Designing a minibinder against ribonuclease H

How does a small protein grip a surface where charged side chains, oily ones and exposed backbone lie side by side? This site on ribonuclease H from Actinomycetota poses that problem, since covering its nonpolar groups also strips water from their polar neighbors. The structures here are computed, so every effect on binding is a prediction and not a measurement.

The target sequence is: MTVIYTDGACAGNPGPGGWAWAVAPEGSPRGSGGAARTTNQRMELQAVLEALRAMDGDVTIVSDSTYVVNCFRDRWWVKWKANGWRNSKKEPVANTDLWMPLVDLVQQRRPVFRWVKGHSGDPMNDLVDRLAVAASQGPFDSPPPEAPPSQPDHPTLF

Our starting binder, 63 residues long, is: PPNFIIELNPREEYDDYYIMYAFDDKGNYYRIKVAKDKDGFADLEKVLDYEEISKEEFEEALQ

Each round makes replacements in the binder and compares the result with the reference, the best design so far.

We begin with Glu7→Asp, where the glutamate lies against target Arg114 and forms a salt bridge with it. The replacement is predicted to impair binding. No reliable pose emerges, though the shorter side chain may reach the arginine less easily in this setting.

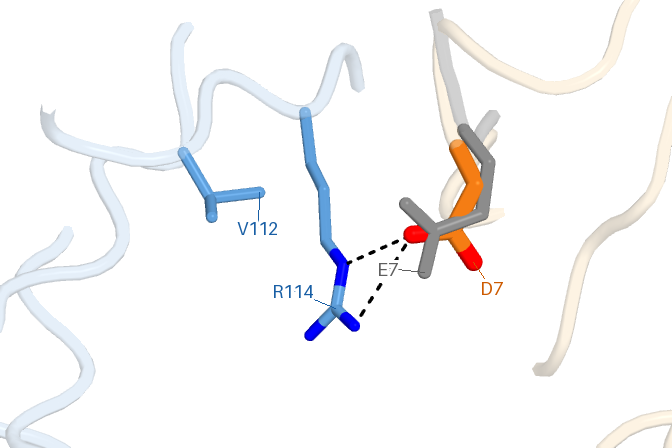
Glu7→Asp near target Val112 and Arg114, with the old side chain gray, the new one orange and target residues blue. The close-ups each come from a single predicted structure, whose polar contacts are dashed; the discussion ignores those that don't recur across predictions.

Round two tries Phe41→Lys, at a ring resting on target Asp74. This is predicted to stabilize the complex greatly, and it becomes the reference. The lysine only grazes target Arg73 and Asp74, but a positive charge plausibly suits the aspartate better than an oily ring does.

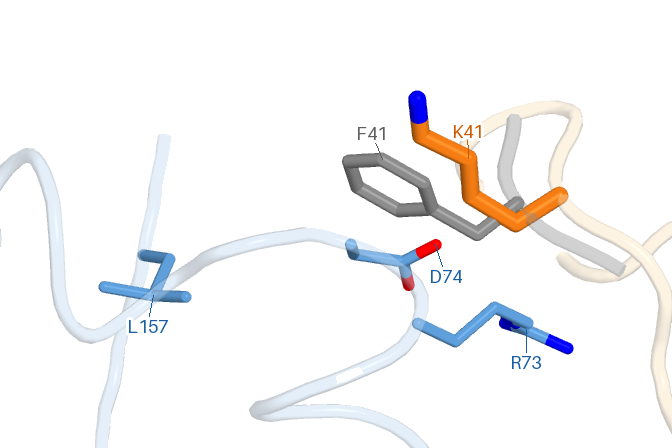
Phe41→Lys near target Arg73 and Asp74.

Next comes Phe23→Glu, where the ring leans on target Arg114. The change is predicted to destabilize the complex, so phenylalanine stays. Glutamate does form a salt bridge with that arginine, but this apparently cannot repay the loss of a broad aromatic surface.

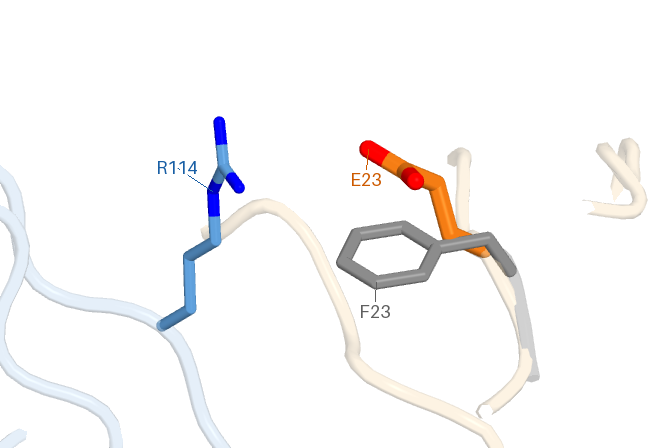
Phe23→Glu beside target Arg114.

Round four makes Ile5→Leu in the binder's first strand, where isoleucine touches target Arg114 and Val116. It is predicted to impair binding severely, and the binder cannot be placed with confidence. The two residues are isomers, so shape probably matters: isoleucine branches next to the backbone, which suits a strand.

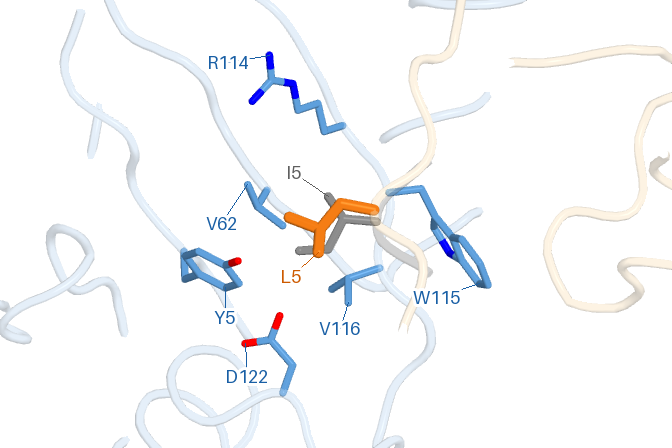
Ile5→Leu among target Val62, Arg114 and Val116.

With Asn3→Ile, we replace a loop residue that touches target Ser120 and Gly121 and hydrogen-bonds to the serine's backbone. Predicted binding is about the same, and the reference stands. Isoleucine gives up that bond but adds contact with target Asp122, while binder Leu8 loses target Val69. The gains and losses may cancel.

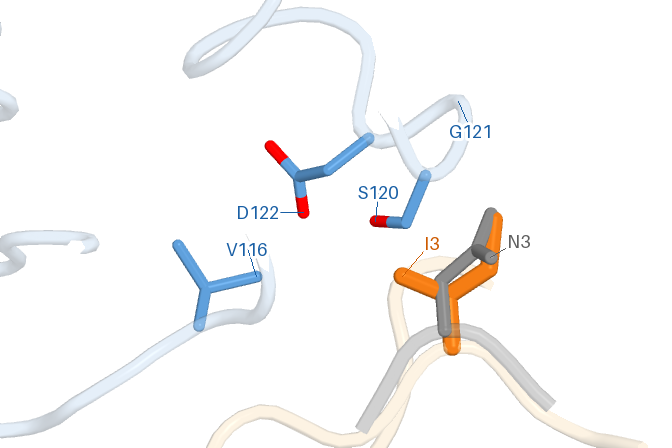
Asn3→Ile near target Ser120, Gly121 and Asp122.

Round six, Asn3→Glu, replaces the same partner of target Ser120 and Gly121. The prediction is a strongly destabilized complex, with no dependable pose. Since isoleucine is tolerated, the likely trouble is a negative charge near target Asp122.

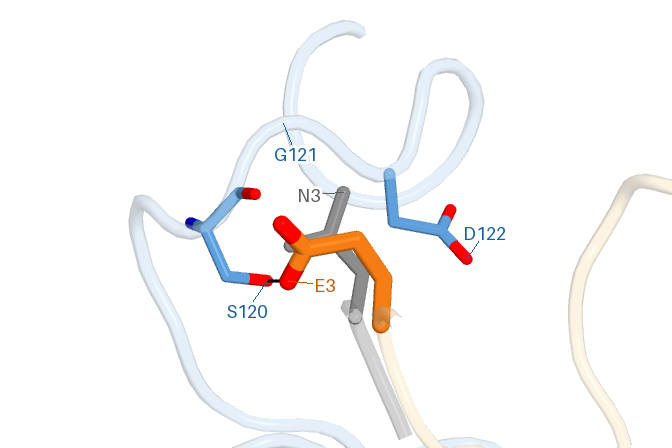
Asn3→Glu near target Ser120, Gly121 and Asp122.

Now consider Ile6→Val + Leu8→Tyr. Binder Ile6 lies against target Trp115 and shares a backbone hydrogen bond with it, while Leu8 contacts target Val69, Arg73 and Phe113. The pair is predicted to impair binding greatly, leaving the pose uncertain. Tyrosine may be too bulky, but this round cannot separate the replacements.

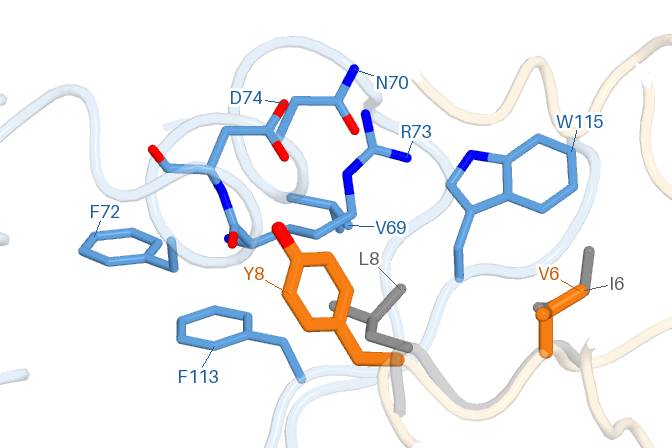
Ile6→Val + Leu8→Tyr laid onto the earlier design's pose, near target Val69, Arg73, Phe113 and Trp115.

Round eight combines Ile5→Val + Phe23→Tyr. Both old residues touch target Arg114, and the isoleucine also meets target Val116. The combination is predicted to improve binding and is carried forward. Valine keeps those contacts and adds target Val62, while tyrosine rests on the arginine and hydrogen-bonds to it. Either the compact branched side chain or the added hydroxyl could be responsible.

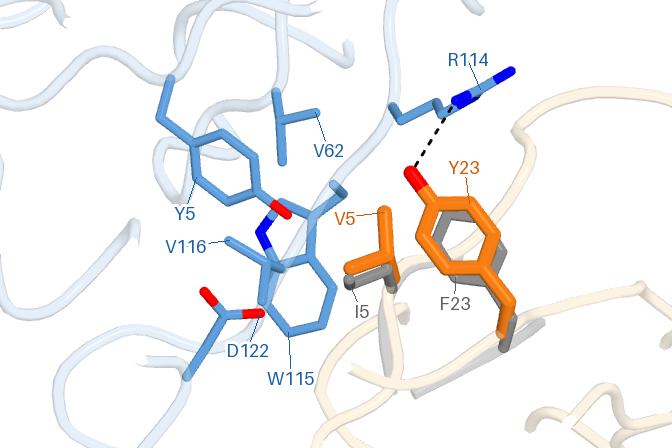
Ile5→Val + Phe23→Tyr around target Val62, Arg114 and Val116.

Asp25→Ser alters a loop residue that sits against target Pro123. It is predicted to stabilize the complex and joins the reference. Serine keeps the proline contact, although binder Asn3 loses its hydrogen bond to target Ser120. The contacts do not explain the gain, but removing a negative charge near target Asp122 might.

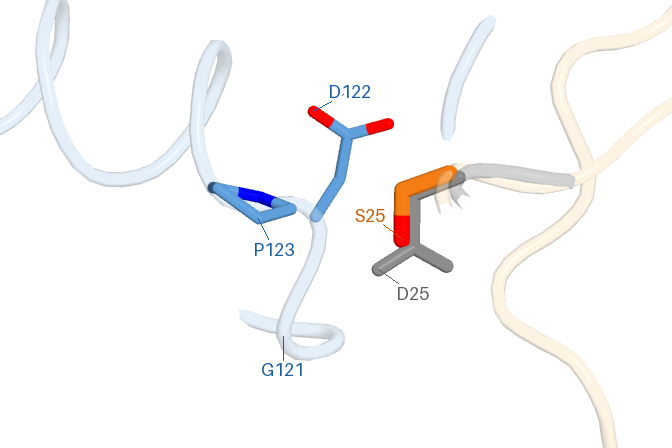
Asp25→Ser near target Gly121, Asp122 and Pro123.

Round ten brings Glu7→Lys + Arg11→Lys + Glu45→Asn. The old residues respectively pair with target Arg114, lie near the like charge of target Arg73, and touch target Trp115. The set is predicted to destabilize the complex sharply, and no clear pose remains. Lysine facing target Arg114 is a plausible culprit, though it is not tested alone.

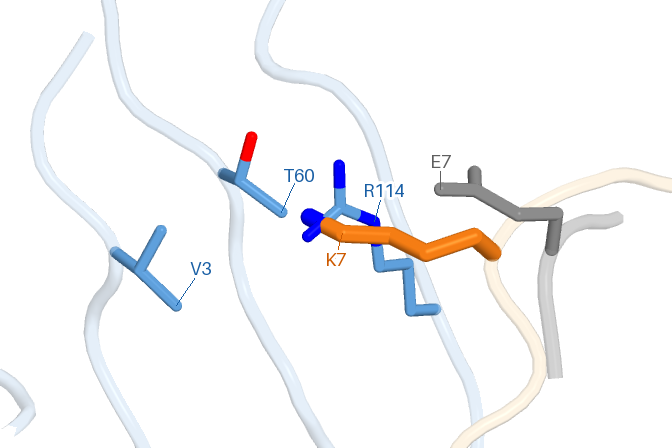
Glu7→Lys laid onto the earlier design's pose, near target Val3, Thr60 and Arg114.

In Val5→Asp, we replace the side chain nestled among target Val62, Arg114 and Val116. Binding is predicted to be badly impaired, with no trustworthy placement. Despite the nearby arginine, burying a carboxylate between valines probably costs too much.

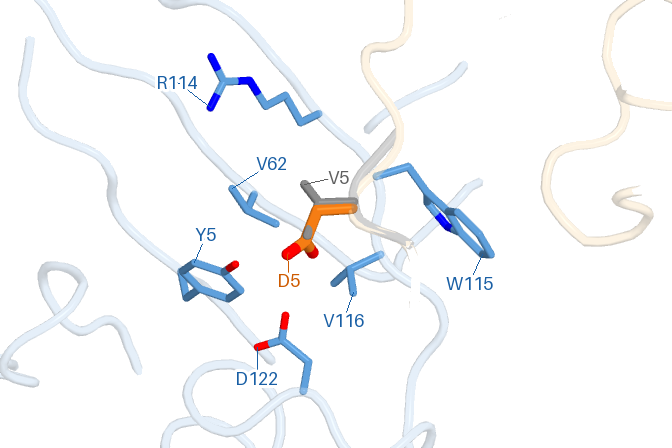
Val5→Asp laid onto the earlier design's pose, among target Val62, Arg114 and Val116.

Round twelve tests Phe4→Trp + Leu44→Tyr. The phenylalanine brushes target Trp115, Val116 and Lys117, and the leucine rests on that tryptophan. This is predicted to destabilize the complex greatly. Binder Trp4 stays peripheral, while Tyr44 contacts target Thr66, Arg73 and Trp115 and hydrogen-bonds to target Asn70 and Arg73. However, the backbone of binder Ala42 loses its bond to that arginine, so the new contacts may displace a better arrangement.

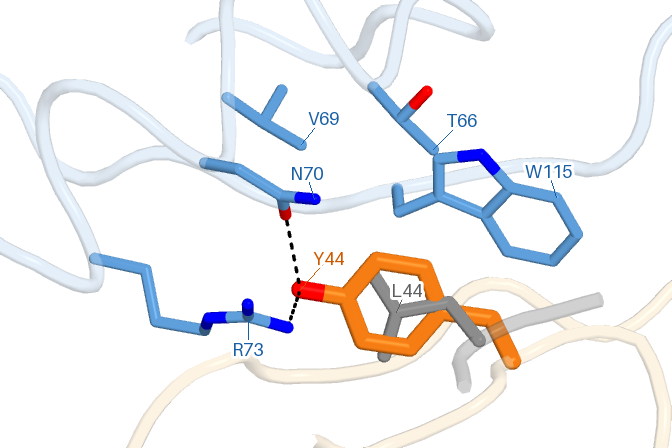
Leu44→Tyr near target Thr66, Asn70, Arg73 and Trp115.

Next is Glu7→Asp + Leu8→Ile + Leu62→Val. Binder Glu7 pairs with target Arg114, Leu8 now touches target Val69 and Phe113, and binder Leu62, in the helix, has no lasting target contact. The trio is predicted to improve binding and becomes the reference.

Aspartate keeps the salt bridge, isoleucine adds target Arg73 and Arg114 and a backbone hydrogen bond with target Phe113, and the new valine skims target Arg114. Elsewhere, binder Pro10 takes over from binder Arg11 against target Arg73, binder Phe58 reaches target Arg114, and binder Asn3 shifts its hydrogen bond from target Gly121 to Ser120. Better strand pairing and less repulsion may both help. Aspartate alone is unfavorable in round one, so its effect may depend on its neighbors.

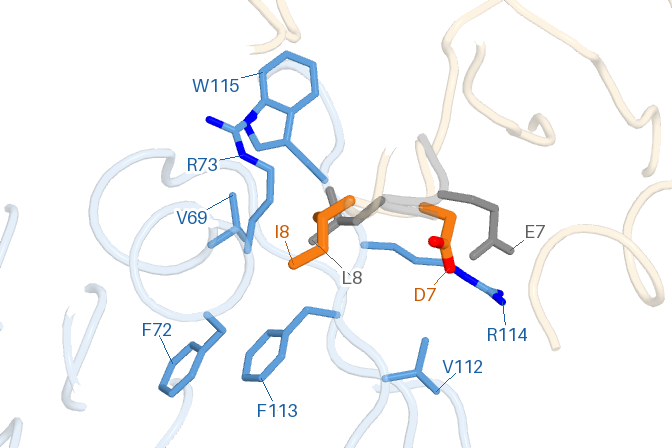
Glu7→Asp + Leu8→Ile near target Val69, Arg73, Phe113 and Arg114.

Round fourteen makes Lys41→His, where lysine now lies against target Asp74. The predicted stability hardly changes, and lysine is kept. Histidine makes the same contact, suggesting that a polar side chain can serve without a full positive charge.

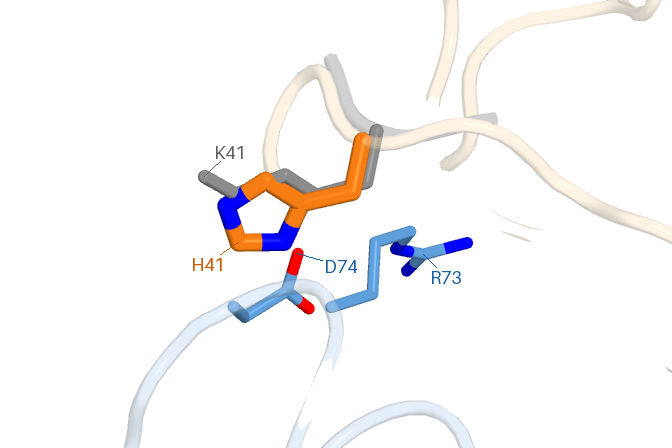
Lys41→His beside target Arg73 and Asp74.

Ile6→Val now comes alone, at the residue whose side chain and backbone both meet target Trp115. It is predicted to leave binding essentially unchanged, so isoleucine stays. Valine loses the packing but retains the backbone bond, which may matter more. This points toward tyrosine as the problem in round seven, although the surrounding sequence differs.

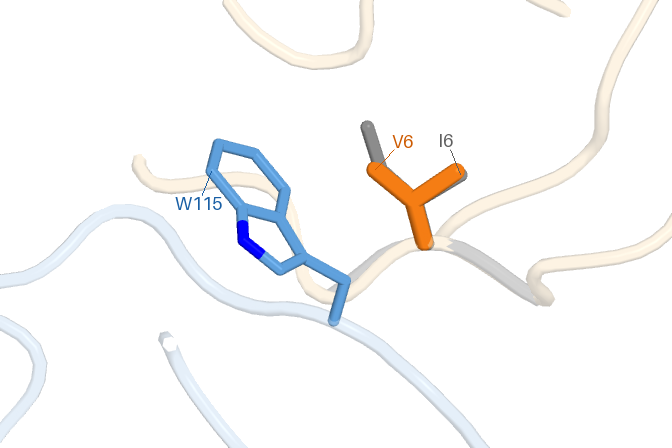
Ile6→Val beside target Trp115.

Round sixteen pairs Asp7→Thr + Asn9→Glu. The aspartate forms the salt bridge to target Arg114, and the asparagine just reaches target Arg73. Together they are predicted to impair binding heavily. Threonine touches target Arg114 without pairing charges, and glutamate remains marginal. Binder Ile8 loses its bond to target Phe113 and its contact with Arg114, while target Arg73 loses binder Pro10 and again has binder Arg11 nearby. Perhaps the salt bridge holds this stretch in place.

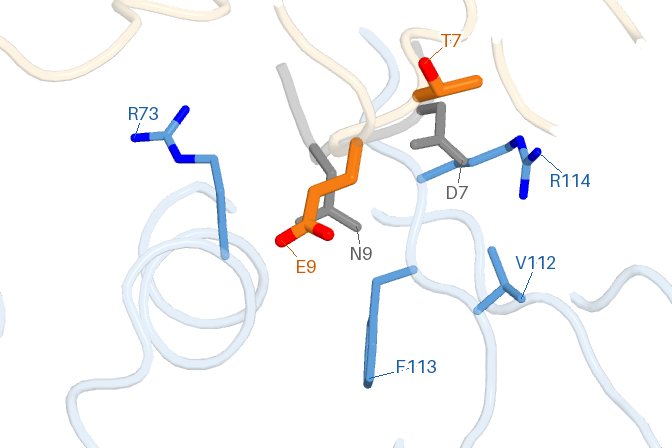
Asp7→Thr + Asn9→Glu near target Arg73, Phe113 and Arg114.

Round seventeen tries Asn3→Gln + Val5→Trp + Ile8→Val. The asparagine bonds to target Ser120, the valine meets target Val62, Arg114 and Val116, and the isoleucine contacts target Val69, Arg73, Phe113 and Arg114. The complex is predicted to be greatly destabilized, with no convincing pose. Tryptophan may overfill the valine's space, but the other replacements could contribute.

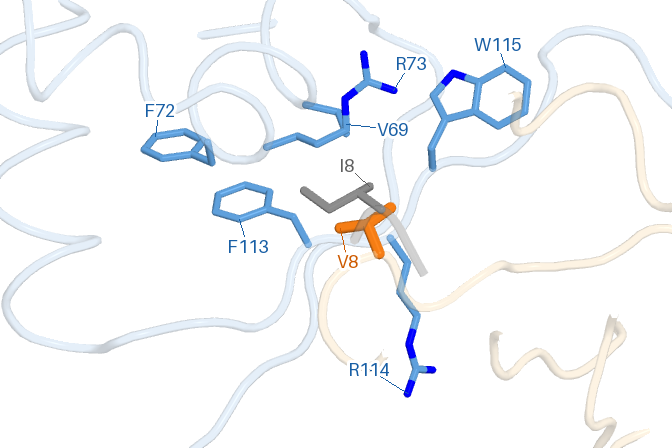
Ile8→Val near target Val69, Arg73, Phe113 and Arg114.

The best design is therefore the reference from round thirteen, predicted to bind far better than the start and modeled with a confident interface. It carries Ile5→Val + Glu7→Asp + Leu8→Ile + Phe23→Tyr + Asp25→Ser + Phe41→Lys + Leu62→Val.

Its sequence is: PPNFVIDINPREEYDDYYIMYAYDSKGNYYRIKVAKDKDGKADLEKVLDYEEISKEEFEEAVQ

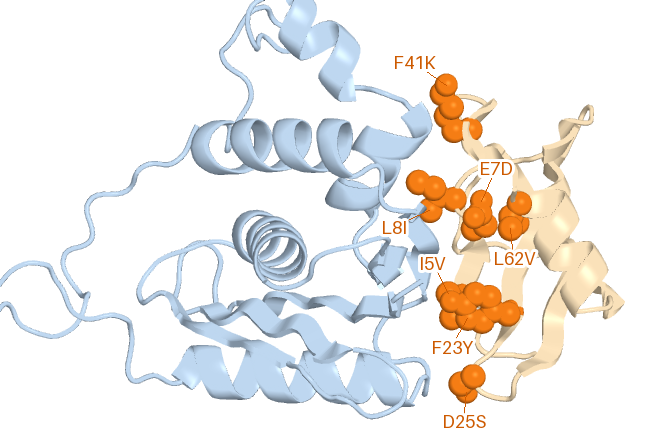
The whole final complex, with the target pale blue, the binder pale orange and side chains that differ from the start as orange spheres.

So what does this target want? The predictions favor backbone pairing from binder positions 6 and 8 to target Trp115 and Phe113, with compact, branched, nonpolar side chains at binder positions 5, 6 and 8. They favor surrounding target Arg114 with an acid at binder position 7 and an aromatic ring at 23. Around this core, they prefer an uncharged residue at binder position 3, serine at 25, and lysine or histidine at 41, with the backbone of binder Ala42 still bonded to target Arg73.

They disfavor leucine or aspartate at binder position 5 and glutamate at 3 or 23. Less certainly, because those replacements come in groups, they also argue against losing the acid at 7 or crowding positions 5, 8 and 44 with large rings.